A tyrosine on a helix, facing a strand that carries an arginine, marks the binding site on this HTH arsR-type domain-containing protein from a Thermoprotei archaeon. The binder is a nanobody, numbered sequentially rather than by an antibody scheme. All structures are modelled, and changes in binding are judged by a computed score rather than by experiment.

Target: MPEKILSVTEALRNPRRRLIVSYLIERLEVPFSKLARELNMSAGTLYNHLAILLRVGLINMYRKRGRVFVRINEELLINKRVNKCVSSV

Starting nanobody: QVQLQESGGGLVQAGDSLRLSCAASGRSVRIYRGGWFRQAPGKEREFVAGIVWSGGSTHYADFVKGRFTISRDNVKNTVYLQMNSLKPEDTAVYYCAALATDDDGEEEEIKQYWGQGTQVTVSS

Computed backbone of the complex, before any changes:
């Protein structure tokens, strides 16, 4: 895992970023344009939020077949859940 | 690997203008968002301006107050920052940033890239 300067907690203080992550958890990967429409965000606003989420490792972004896609980083979320379970054992 | 190179920084007097340039280079560069950040001594790096490559939509930090204008050149893969009415408090290292790809595989990861910075110094 690359080293992070900004914490996940800091990235998720903004309610719009929490909304983005919530939407992606259930869908795993969504076209950028669909995400913008569904969350009623301009492209500029969405790119600003996604840059922050990408920097903290919560999402990845890809270009596929001429479109931009946004993907939740399941490994980060799974690792946090697994770590909690291991700590309880 | 996208490389970003800033230019156009320097020493100017309050009230002057400067134009910063940031050229992106790489094997197969495609830019999705360009931007400028700055860092004054002893301060955290802060957002200045951003531009969405498709359509050219712009966004500015509140402290800009209409003094700076971000733009881009699609052909040259270059982002610009026109800085007018400069003040001593604008003194900082200015960093170019971009969300971009640099390969042409079936799935291309978009990453955030940073330049090395260019010094802007505004004397009173």
């Amino acid at each position: 895992m690359p080293e992070k300067i900004l914490s996940v907690t800091e990235a998720l203080r903004n309610p719009r970023r929490r909304l983005i992550v919530s939407y992606l958890i259930e869908r795993l990967e969504v076209p950028f344009s669909k995400l913008a429409r569904e969350l009623n965000m301009s492209a500029g606003t969405l790119y600003n939020h996604l840059a922050i989420l990408l920097r903290v490792g919560l999402i990845n972004m890809y270009r596929k077949r001429g479109r931009v896609f946004v993907r939740i980083n399941e490994e980060l979320l799974i690792n946090k859940r697994v770590n909690k379970c291991v700590s309880s054992v | 690997q996208v490389q970003l190179q800033e230019s156009g920084g320097g020493l100017v007097q309050a009230g002057d203008s400067l134009r910063l340039s940031c050229a992106a280079s790489g094997r197969s560069v495609r830019i999705y968002r360009g931007g400028w950040f700055r860092q004054a001594p002893g301060k955290e790096r802060e957002f200045v301006a951003g531009i969405v490559w498709s359509g050219g939509s712009t966004h500015y930090a509140d402290f800009v107050k209409g003094r700076f204008t971000i733009s881009r050149d699609n052909v040259k893969n270059t982002v610009y920052l026109q800085m007018n009415s400069l003040k001593p408090e604008d003194t900082a290292v200015y960093y170019c940033a971009a969300l971009a790809t640099d390969d042409d595989g079936e799935e291309e990861e978009i990453k955030q890239y940073w330049g090395q910075g260019t010094q802007v110094t505004v004397s009173s």

In the starting model, binder Tyr32 and Arg33 (CDR1), Val52 (CDR2) and Leu99 (CDR3) surround target Tyr47. Binder residues 107–110 of CDR3 run along the target strand, making backbone hydrogen bonds to its Met61 and Arg63. Each round mutates the reference, the best nanobody so far, which changes only when a variant is superior.

Round 1 introduces Glu107Ile and Glu108Gln, and predicted affinity falls sharply. In the reference, these glutamates form salt bridges with target Arg71 and Arg63, respectively. Removing both charges may weaken attraction to this basic patch, although the variant has no reliable pose to inspect.

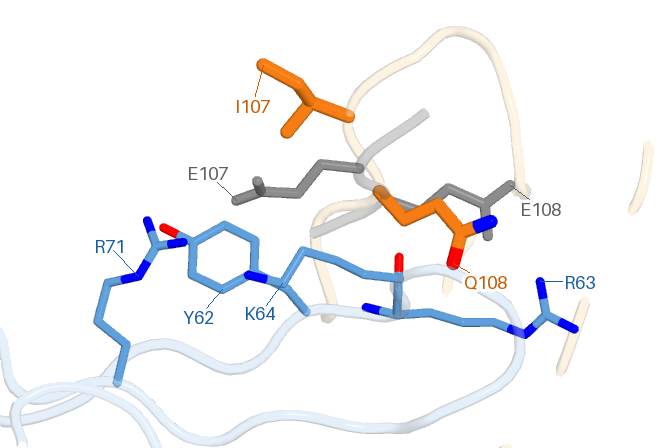
Glu107Ile and Glu108Gln overlaid on the reference pose near target Tyr62, Arg63, Lys64 and Arg71, with old side chains gray, new ones orange and target residues blue. Each close-up shows one of several predicted models, with close polar atoms joined by dashes; the discussion ignores those that don't recur across predictions.

Round 2, with Tyr32Leu, Glu106Gln and Glu109Met, is far inferior by the score and cannot be docked with confidence. Binder Tyr32 lies against target Tyr47, Arg63 and Val68, and leucine may fill that space less well than a flat ring. The other mutations remove CDR3 charges near the target strand, so the cause is unresolved.

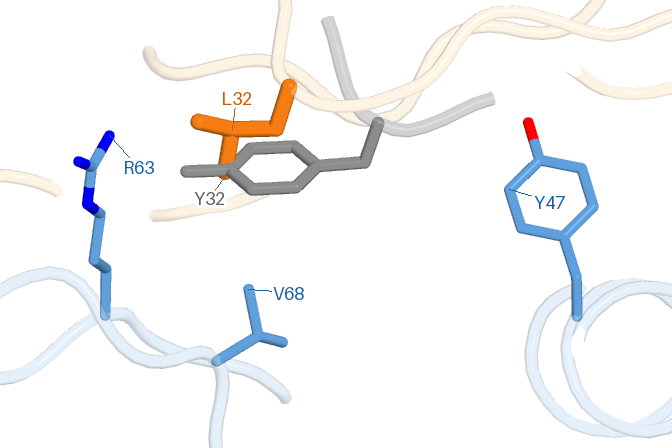
Tyr32Leu with target Tyr47, Arg63 and Val68.

Round 3 combines Leu99Phe, Glu108Gly and Ile110Leu, and the variant is predicted to bind much more weakly. No dependable pose remains. The mutations enlarge a neighbour of target Tyr47, make the strand-pairing backbone more flexible and reshape the side chain resting on target Met61, Tyr62 and Val68. Any of these could disturb the fit.

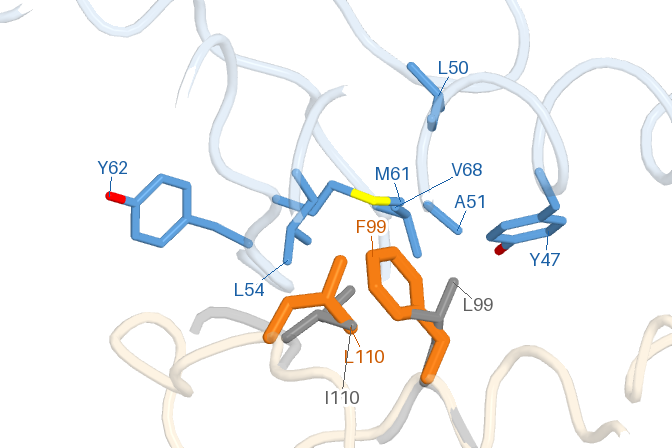
Ile110Leu and Leu99Phe overlaid on the reference pose, with target Tyr47, Met61, Tyr62 and Val68.

With Glu108Gln and Gln112Leu in round 4, predicted affinity again drops steeply, leaving the binding mode uncertain. Binder Gln112 only grazes target Ala51 and Leu54, so losing the salt bridge to target Arg63 is the more obvious suspect, though it is not tested alone.

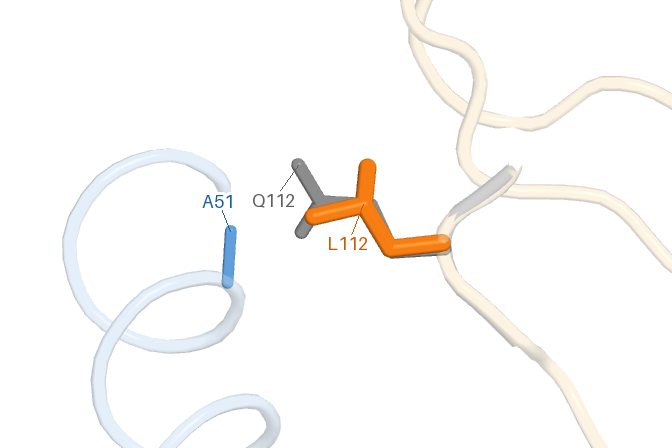
Gln112Leu overlaid on the reference pose beside target Ala51.

Round 5 makes Arg33Tyr and Glu106Leu, and predicted affinity rises greatly. Like the arginine, binder Tyr33 contacts target Tyr47 and hydrogen-bonds to Asn48, but it also packs against that asparagine. In the framework, binder Phe47 now meets target Asn48, and binder Arg45 hydrogen-bonds to the backbone of target Pro2. Binder residue 106 stays peripheral, suggesting that the gain comes mainly from a neutral ring seated on the helix. Both mutations enter the reference.

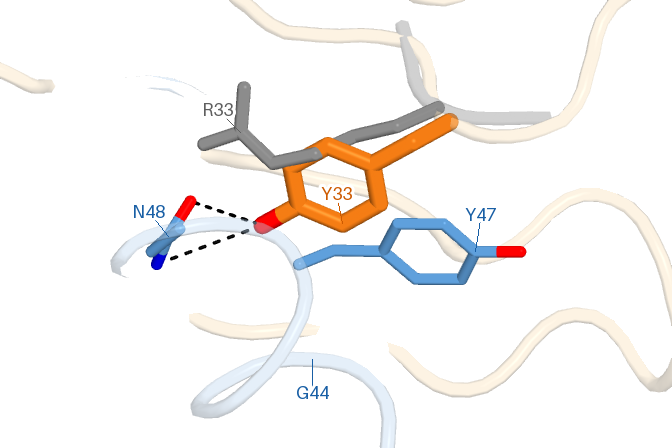
Arg33Tyr with target Gly44, Tyr47 and Asn48.

Arg30Ser and Ile110Ala, in round 6, give a far inferior score and no trustworthy pose. Serine removes a like-charge contact between CDR1 and target Arg63, but also the packing there. Alanine strips away most of the side chain covering target Met61, Tyr62 and Val68, a plausible source of the loss.

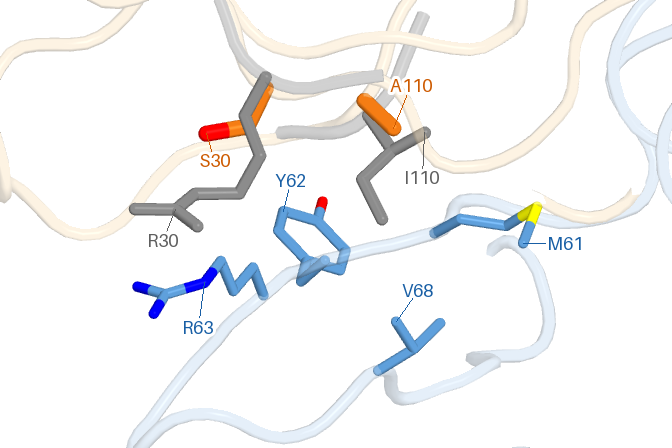
Ile110Ala and Arg30Ser overlaid on the reference pose, with target Met61, Tyr62, Arg63 and Val68.

Round 7 pairs Arg30Phe with Leu99Ser, and much weaker binding is predicted. Binder Leu99 sits against target Tyr47 and Ala51, where a small polar serine probably leaves a gap. Without a credible pose, the effect of phenylalanine beside target Arg63 is unknown.

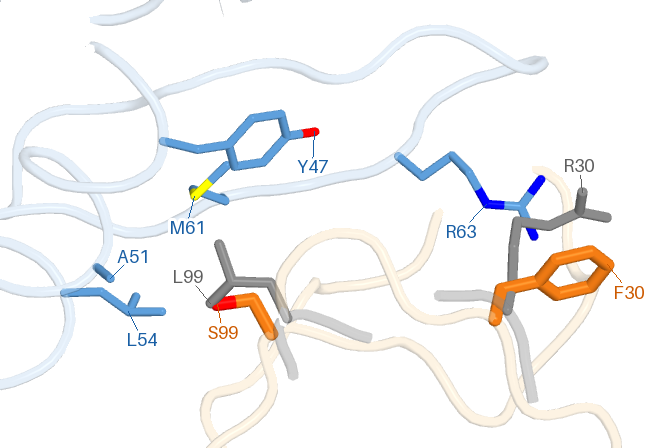
Leu99Ser and Arg30Phe with target Tyr47, Ala51 and Arg63.

Round 8, carrying Arg30Glu, Tyr33Leu and Glu108Gln, is inferior by the score. Binder Glu30 gains a salt bridge to target Arg63, while binder Gln108 loses one but keeps its backbone hydrogen bond. Binder Leu33 still touches target Tyr47, yet neither it nor binder Phe47 now reaches target Asn48. That loss may outweigh the improved charge pairing at position 30.

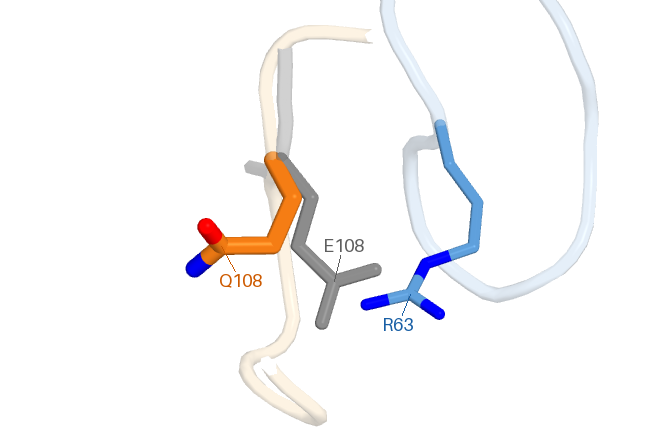
Glu108Gln beside target Arg63.

In round 9, Arg30Ser, Leu106Tyr and Ile110Asp lower predicted affinity drastically, and the model finds no convincing complex. Aspartate puts a charge where isoleucine covers target Met61, Tyr62 and Val68, which is likely to be costly. However, this round shares Arg30Ser with round 6, so position 110 cannot take sole blame.

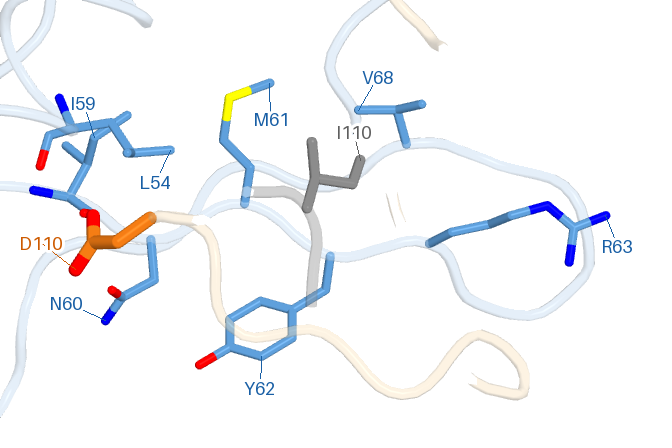
Ile110Asp overlaid on the reference pose, with target Met61, Tyr62 and Val68.

Round 10 applies Glu108Gln and Gln112Leu to the current reference, and predicted affinity is essentially unchanged. Binder Gln108 keeps the backbone bond to target Arg63, and binder Leu112 trades a hydrogen bond to target Arg55 for packing against Ala51 and Arg55. Binder Tyr33 loses its hydrogen bond to target Asn48 but gains contact with Gly44. The same pair is very damaging in round 4, so the round 5 mutations appear to make the interface more tolerant.

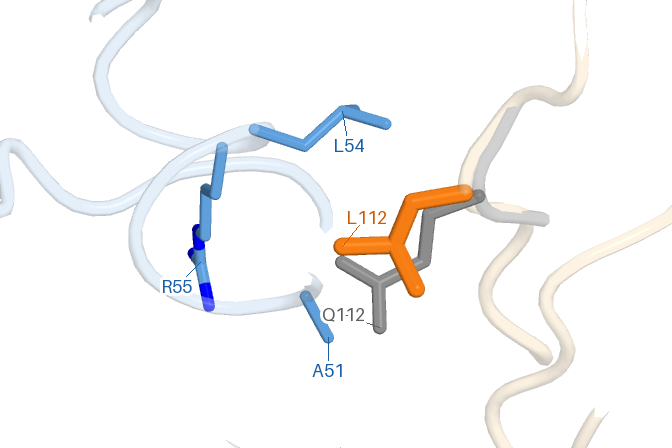
Gln112Leu with target Ala51, Leu54 and Arg55.

Round 11 tests Tyr32Phe, Val52Ile and Ile110Met, a variant predicted to bind far more weakly. Its pose is unreliable. Phenylalanine removes a hydrogen bond to target Arg63, isoleucine adds bulk against target Ala43 and Tyr47, and methionine replaces a branched side chain on the strand. Even conservative mutations may upset closely fitted surfaces.

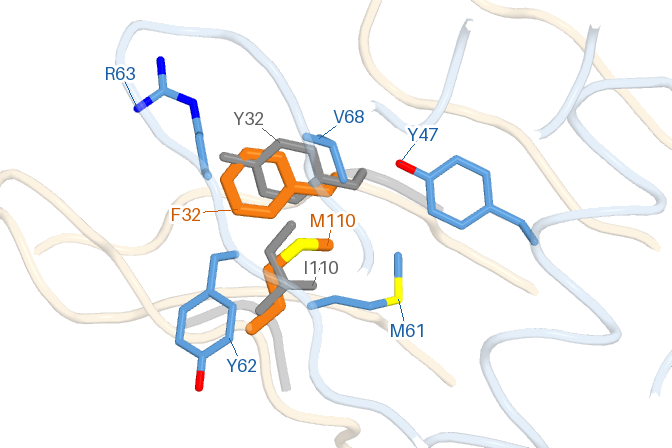
Ile110Met and Tyr32Phe with target Tyr47, Met61, Tyr62, Arg63 and Val68.

Round 12 brings together Tyr32Phe, Leu106Glu and Glu108Gln, and the nanobody is predicted to bind more tightly. Binder Phe32 retains the packing against target Tyr47, Arg63 and Val68, binder Gln108 holds target Arg63 through backbone bonding and packing, and the restored Glu106 only skims the target. The contacts do not explain the gain, but the hydroxyl at 32 and the charge at 108 are evidently dispensable here. This points to Val52Ile or Ile110Met as the problem in round 11. The variant becomes the reference.

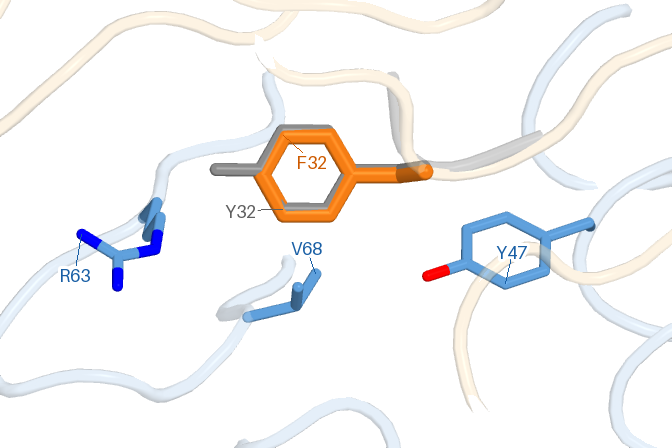
Tyr32Phe with target Tyr47, Arg63 and Val68.

Tyr33Gln, Glu106Asp and Lys111Leu leave the score about level in round 13. Binder Gln33 gives up some packing but keeps contact with target Tyr47 and the hydrogen bond to Asn48, so a ring is not essential. Binder positions 106 and 111 hardly engage the target before or after.

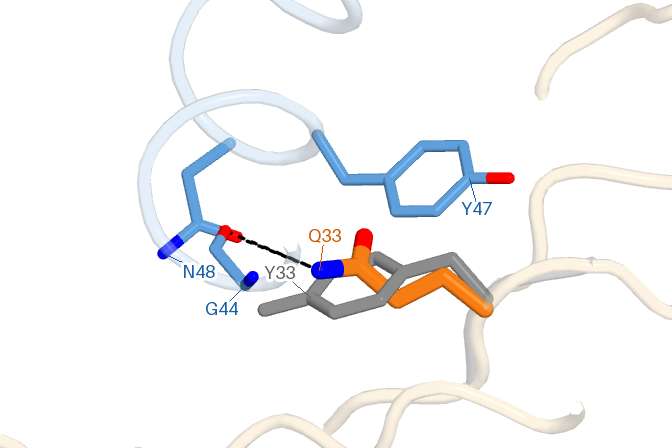
Tyr33Gln with target Gly44, Tyr47 and Asn48.

Round 14 introduces Tyr33Val and Glu109Ser, and predicted affinity falls a long way. Valine touches target Tyr47 but, like leucine in round 8, misses Asn48. Serine gives up most of the CDR3 glutamate's packing against target Tyr62. Both losses probably matter, and a new salt bridge from binder Glu44 to target Lys4 does not compensate.

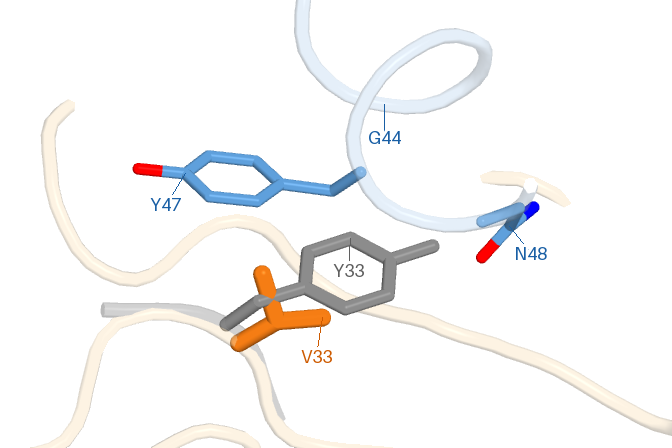
Tyr33Val with target Gly44, Tyr47 and Asn48.

The round 15 variant, Tyr33Lys with Leu99Asp, is greatly inferior by the score and has no well-defined pose. Both mutations put charges beside target Tyr47 in place of neutral packing groups, and the cost of burying them may explain the result.

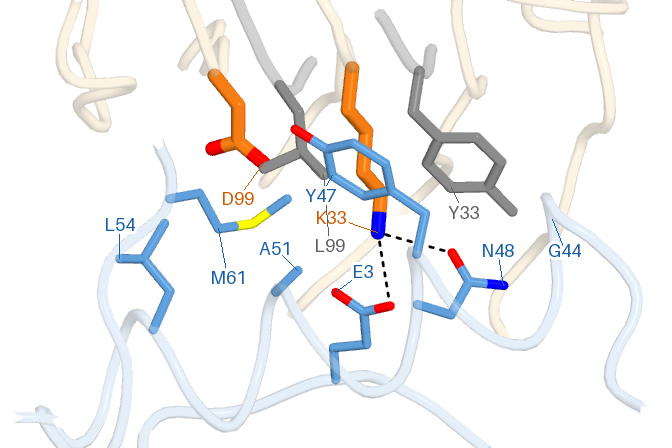
Tyr33Lys and Leu99Asp with target Gly44, Tyr47, Asn48 and Ala51.

Round 16 makes Arg30Lys and His59Tyr, with little change in predicted affinity. Lysine preserves both the packing and the like-charge contact with target Arg63. In CDR2, where histidine only brushes the target, Tyr59 packs against target Ser42 and Gly44 and hydrogen-bonds to the latter's backbone. These added contacts bring no evident net benefit.

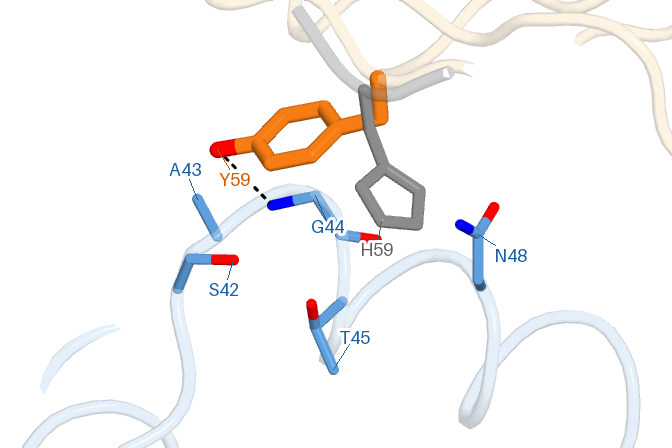
His59Tyr with target Ser42, Gly44 and Asn48.

The best design is therefore the round 12 variant, which differs from the start by Tyr32Phe, Arg33Tyr and Glu108Gln. It has a confidently modelled interface and is predicted to bind much more tightly than the starting nanobody.

Final nanobody: QVQLQESGGGLVQAGDSLRLSCAASGRSVRIFYGGWFRQAPGKEREFVAGIVWSGGSTHYADFVKGRFTISRDNVKNTVYLQMNSLKPEDTAVYYCAALATDDDGEEQEIKQYWGQGTQVTVSS

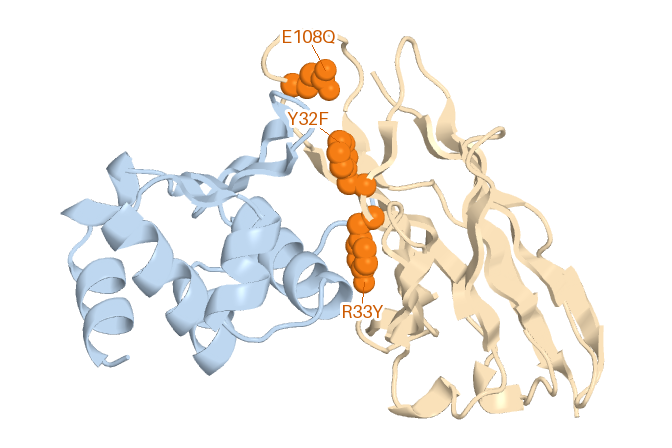
The final complex, with the target pale blue, the binder pale orange and side chains that differ from the start as orange spheres.

The predictions favor a binder that encloses target Tyr47 while pairing with the neighbouring strand. Around the tyrosine, they favor an aromatic ring at binder position 32, Val52, Leu99, and a neutral polar side chain at 33, such as tyrosine or glutamine, that reaches target Asn48. Along the strand, they favor backbone bonds from binder positions 108 and 110, Ile110 over target Met61, Tyr62 and Val68, a long side chain at 109, and Glu107 opposite target Arg71. Binder position 108 needs no charge in the improved background, and positions 59, 106, 111 and 112 appear tolerant. Because the mutations are tested in groups, individual preferences remain inferences, but the predictions argue against aliphatic or positive residues at 33, replacing Leu99 or Ile110, and putting charges into the nonpolar contacts.